# Mutating a minibinder against a Gordonia barstar domain protein

The target is a barstar (barnase inhibitor) domain-containing protein from Gordonia.

Target sequence: MSPGVNDFLRATLHGGPAIALTSARLRNPGSGDPGLVARRIDGASARTLPGLFEAYAWAWDFPGYFGGNKDAFNDCMTDLDDGRFSPAGGTATTGFLTVVTRAEQFLADAPPADRAWFAQSQAGYRDDYRTVNAYGADRPVPLQFGVVLHTDLSHLRTVTDRWRAAGASPAVLITNGKD

Starting binder sequence: SRVMVNVRDFLDHIEDNLDAFKNAGEELRDLVEELIALLREVLRKGRLTPEDLRQIVRVIKQIKAEVRDKYPDDRPINNVIRGFASYRSKLPED

Backbone model:
């Protein structure tokens, strides 16, 4: 079985990278896991930190008290397992995945410090979700958590270098060339 | 001391804005009073234990879920809850 989104997400349960990068076509990311809750964000809508807050709030349906700042973002991102998201068919939730398309534009106009904050934050959310009964959460099983950054092959090296400079050690996803 | 100042500021935020909850249902009012009681106990004993933090975070999550589900358009209530993320962020992470 080729390395892919499912292997990337499974590794997050054991502290593997929270961010993955690929130029391979993602037909149905995470399709082998009916308990995965996935959302998509267009990187072109999130070139800046305020744009990221708006894009995430829409994709993940953040509540009306979301204040559009880093603290509020952390707060809402650690609440995804509060029971309001149901995987298809009523299966038990296994994790959360954000797929960012056009990732060469994602936070591209943000200061380097904000990209570093985002990368560090995703790792923090991964660690929260994989911890049973973390911080007042009644979480009986660990949950997967990750972000897949998708971009065209022509941008892959630049985007990879950008996120490495932000302090992420992104997993590079390979599919057997079919996509 | 810094932690106790942050706990006091959080309690003050809630108490200064209690009027927002005057017409809320019993479930939300009870949760808010529980949070107040937890914060007051931390201040009384002068320290924030890991168990205290777990209970504070649990009640905060319950309040947020209740407001999201039952009061999505209640502007005064949502304005008070909007402040919670900042106050929570100033408490220890563990």

All structures and binding changes here are computed predictions, not measurements.

## A85->S

In the starting design, the first reference, A85 of binder helix 4 rests against target D71, A72 and D75. A85->S merits a look because it is predicted to impair binding, and it is not kept. Serine still meets all three and hydrogen-bonds to D75, but burying its hydroxyl may cost more than that bond returns.

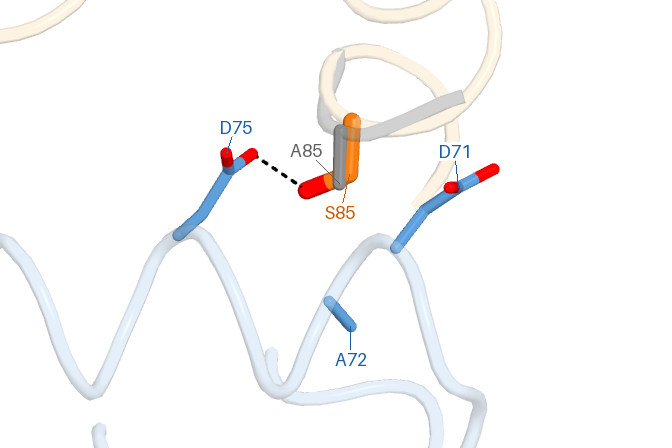
A85->S beside target D71, A72 and D75, with the old side chain gray, the new one orange and target residues blue. In every panel, a dashed line is a polar contact in that particular model; a bond that most other predictions lack is treated as absent in the text.

## S86->H

Binder S86 only grazes target D71. This helix 4 mutation greatly weakens predicted binding and is dropped. The variant has no reliable binding pose, so crowding by the larger ring is only a possibility.

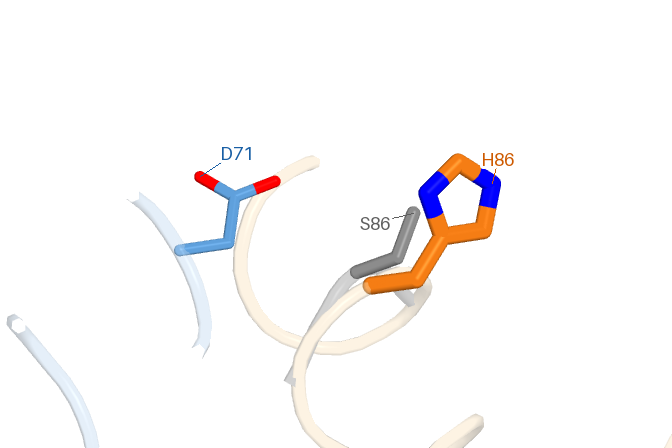
S86->H overlaid on the reference pose, near target D71.

## R75->Y

Binder R75 lies in a loop and makes no lasting target contact. With R75->Y, the modelled association is strongly favored over the reference, and this variant takes its place. Tyrosine makes no lasting contact either, so the contacts do not explain the gain.

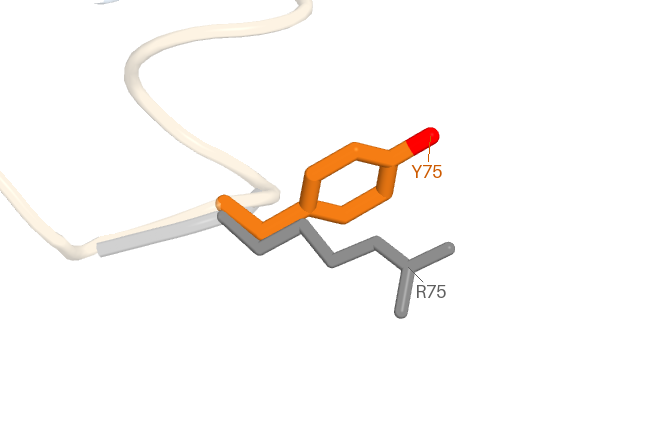
R75->Y, with no target residue close enough to draw.

## K64->A/R68->E/N78->F

In binder helix 3, K64 lies against target Y65 and forms salt bridges with D75 and D79, while R68 meets target P63 and R84 and pairs with D82. Binder N78, in helix 4, brushes target G64 and Y65. The triple mutation is likely a major setback and is discarded. No dependable pose emerges, plausibly because positive charge is stripped from opposite an acidic patch, although no single mutation can be blamed.

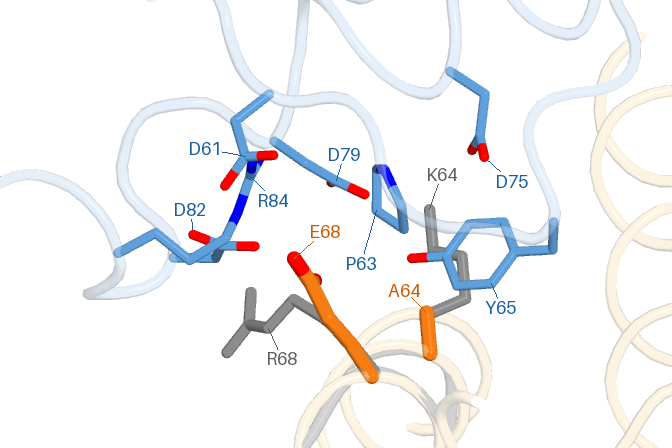
K64->A/R68->E overlaid on the reference pose, near target Y65, D75, D79, D82 and R84.

## K61->L

K61, in binder helix 3, forms a salt bridge with target D79 and touches G136. K61->L likely makes a far looser binder, so the reference stands. The variant cannot be placed with confidence, suggesting that a hydrocarbon side chain cannot replace the charge pair.

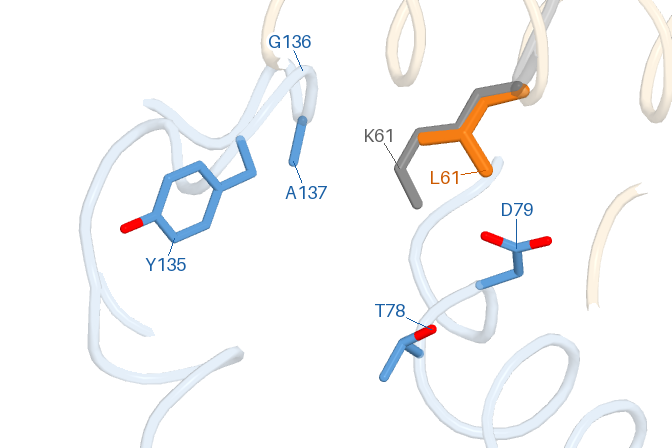
K61->L overlaid on the reference pose, near target T78, D79 and G136.

## L53->I/V67->L

In binder helix 3, L53 leans on target Y135 and V67 skims target Y65. The variant falls far short of the reference in predicted binding and is set aside. Its pose is uncertain. Both mutations preserve hydrophobicity, so side-chain shape may matter, but the contacts give no clear cause.

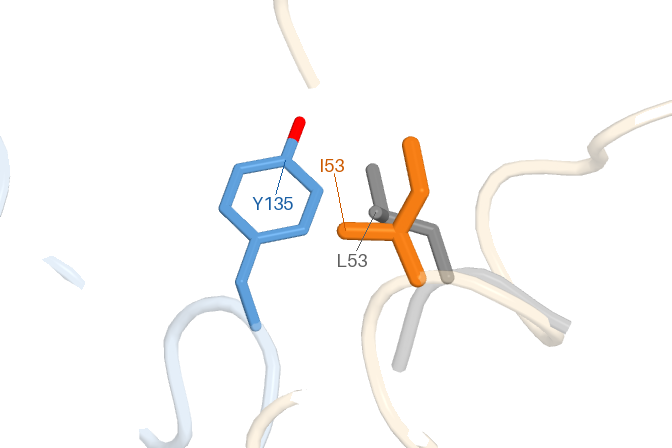
L53->I overlaid on the reference pose, near target Y135.

## R58->N/R82->H/S86->A

R82, in binder helix 4, hydrogen-bonds to the backbone of target G64 and lies along Y65 and G67. Binder R58 and S86 lightly touch target G136 and D71, respectively. The combination is notable for sharply impairing predicted binding, and it is not kept. No reliable complex results. Histidine may be too short to reach the target backbone, though the other mutations could contribute.

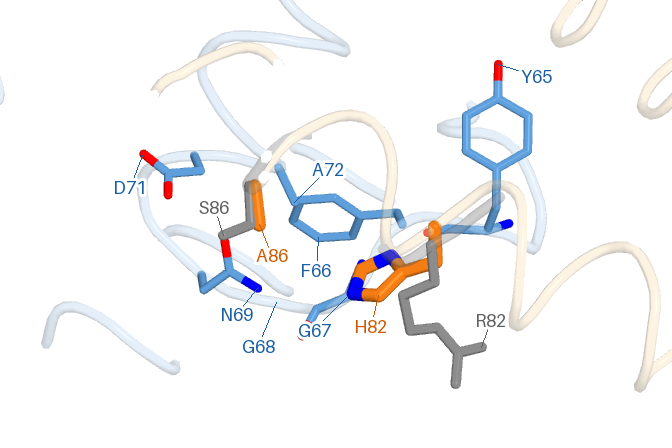
R82->H/S86->A overlaid on the reference pose, near target Y65, G67 and D71.

## D94->N

Binder D94 has no persistent target contact. This C-terminal mutation leaves predicted binding about as it is, and the reference stays. Asparagine grazes target Y135, and binder K61 gains a hydrogen bond to the backbone of target T78, apparently to little effect.

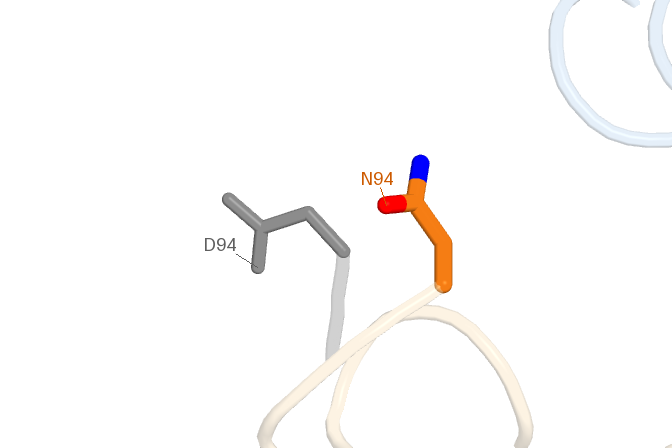
D94->N, with no target residue close enough to draw.

## V67->A/N78->F/A85->N

Binder V67 and N78 both skim target Y65, while binder A85 sits against target D71, A72 and D75. For this variant, the computed association is strongly disfavored relative to the reference, which is retained. There is no trustworthy pose. Together with A85->S, the result suggests that position 85 resists larger polar groups, but asparagine is not tested alone.

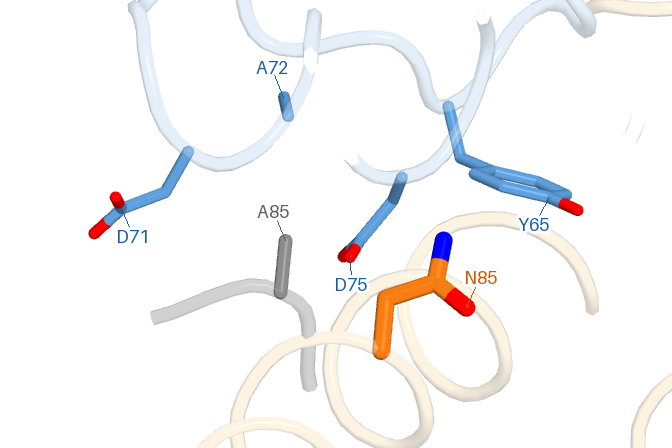
A85->N near target Y65, D71, A72 and D75.

## I60->M/A65->K

Neither I60 nor A65, both in binder helix 3, consistently touches the target. The pair of mutations is likely an improvement, and the variant becomes the reference. Binder K65 and K61 gain hydrogen bonds to the backbone of target D82 and T78, respectively, while binder R88 loses its salt bridge to target D75. Lysine's reach may explain the gain, although M60, still without steady contact, could help indirectly.

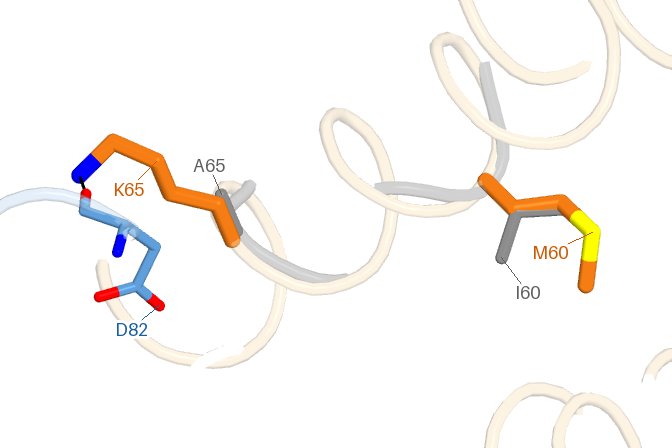
I60->M/A65->K with target D82.

## R68->N

In this reference, binder R68 rests against target P63 and R84, despite sharing the latter's charge. R68->N likely makes a much looser binder and is rejected. No pose is well defined. The long arginine's packing, and its pairing with target D82 in some models, may outweigh the repulsion.

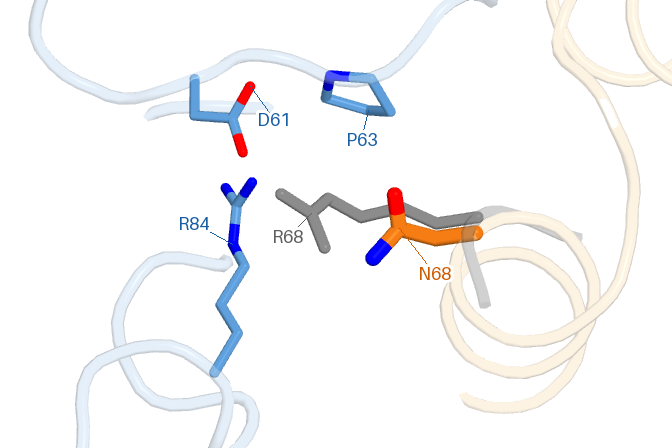
R68->N overlaid on the reference pose, near target D61, P63 and R84.

## L53->F/R58->M/K61->E

Binder L53 now lacks steady contact, while R58 and K61 both touch target G136. K61 also bonds to target T78 and D79. This variant greatly underperforms the reference in modelled binding and is dropped. Its placement is unresolved. Glutamate would probably repel target D79, consistent with the need for positive charge suggested by K61->L, though the three effects cannot be separated.

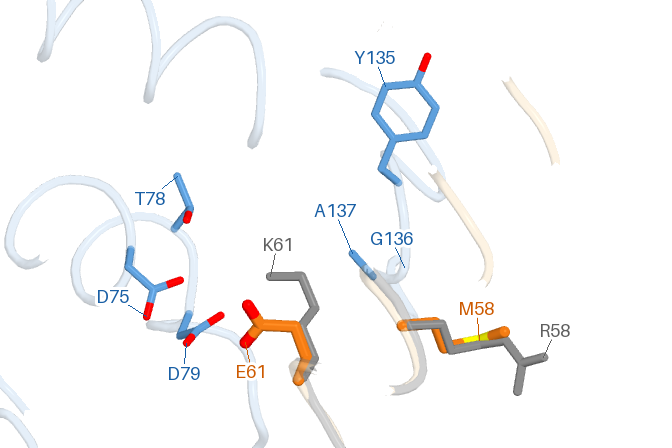
R58->M/K61->E overlaid on the reference pose, near target T78, D79 and G136.

## E27->R/P92->L/D94->N

Binder E27 in helix 2 and P92 in helix 4 make no lasting target contact, and D94 now brushes target A134 and Y135. The set deserves attention because it improves predicted binding, and all three mutations enter the reference.

L92 settles against target Y135, while R27 and N94 have no steady partner. Binder R88 regains its salt bridge to target D75, packs against it and hydrogen-bonds to T78. Leucine may offer the aromatic ring a nonpolar surface while regularizing the helix end, but only D94->N has been tried alone, with little effect on an earlier reference.

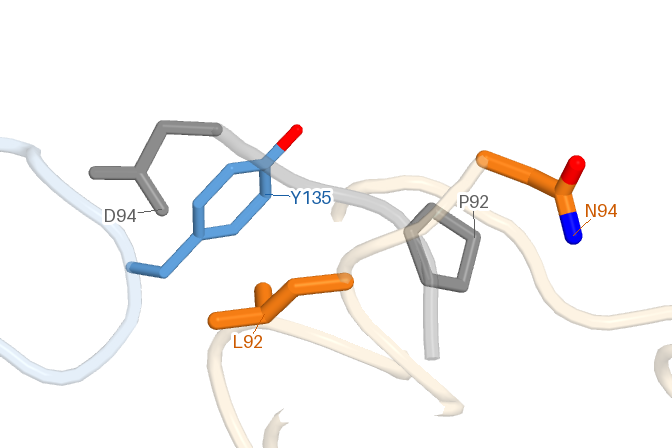
P92->L/D94->N near target Y135, with the old binder overlaid on the new pose.

## V57->Y/K64->H/R82->E

V57, in binder helix 3, sits against target Y135 and G136. Binder K64 pairs with target D75 and D79, and binder R82 bonds to the backbone of target G64. The combination is likely a severe setback and is not adopted. No convincing pose remains. Losing two positive charges and adding a negative one probably suits this acidic surface poorly, and tyrosine's bulk may also interfere.

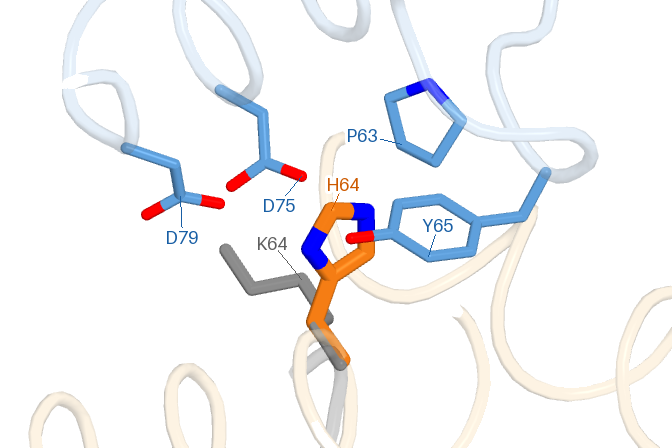
K64->H overlaid on the reference pose, near target P63, Y65, D75 and D79.

## S89->K

S89, in binder helix 4, touches and hydrogen-bonds to target D71. S89->K likely loosens binding, so serine stays. Lysine forms a salt bridge with D71, but binder R88 loses its packing against target D75. The longer side chain may disturb the local fit by more than the new charge pair is worth.

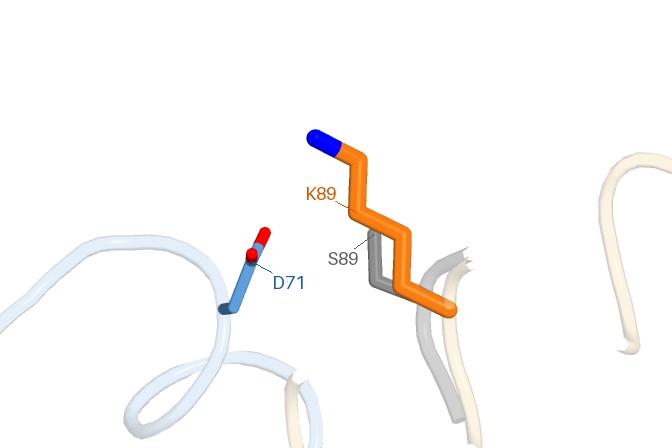
S89->K beside target D71.

## P50->E/V57->Y/K64->Y

In binder helix 3, P50 has no steady contact, V57 meets target Y135 and G136, and K64 bridges target D75 and D79. The variant trails the reference by a wide margin in predicted binding and is discarded. It has no reliable pose. Lost salt bridges would fit every variant that replaces K64, although that residue is never mutated alone.

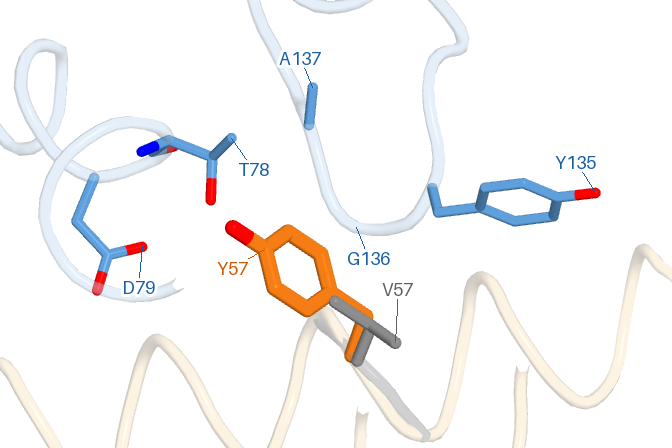
V57->Y overlaid on the reference pose, near target T78, D79, Y135 and G136.

## E27->R/I60->M/A65->K/R75->Y/P92->L/D94->N together

The best design carries these mutations and is predicted to bind far better than the start, with a confidently modelled interface.

Final sequence: SRVMVNVRDFLDHIEDNLDAFKNAGERLRDLVEELIALLREVLRKGRLTPEDLRQIVRVMKQIKKEVRDKYPDDYPINNVIRGFASYRSKLLEN

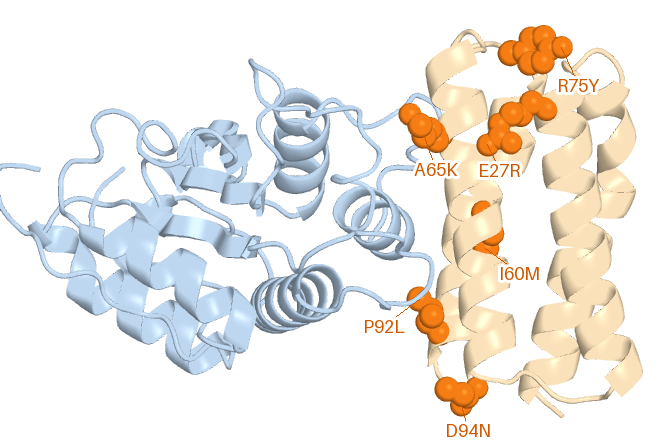
The whole final complex, with the target pale blue, the binder pale orange and side chains that differ from the start as orange spheres.

The predictions favor long, positively charged side chains on binder helices 3 and 4. K61, K64, R68 and R88 pair with the acidic stretch of target D75, D79 and D82, while binder K65 and R82 hydrogen-bond to target backbone. Single mutations support K61 and R68 most directly. Nonpolar binder L53, V57 and L92 gather around target Y135, and binder I81 meets target Y65. Tyrosine is also favored over arginine at binder position 75, for reasons the contacts do not reveal.

Opposite target D71, the predictions favor small binder residues: alanine at 85 and serine at 86 and 89. They argue against removing or reversing the interface's positive charges, and against enlarging these small side chains, even to gain a hydrogen bond or salt bridge.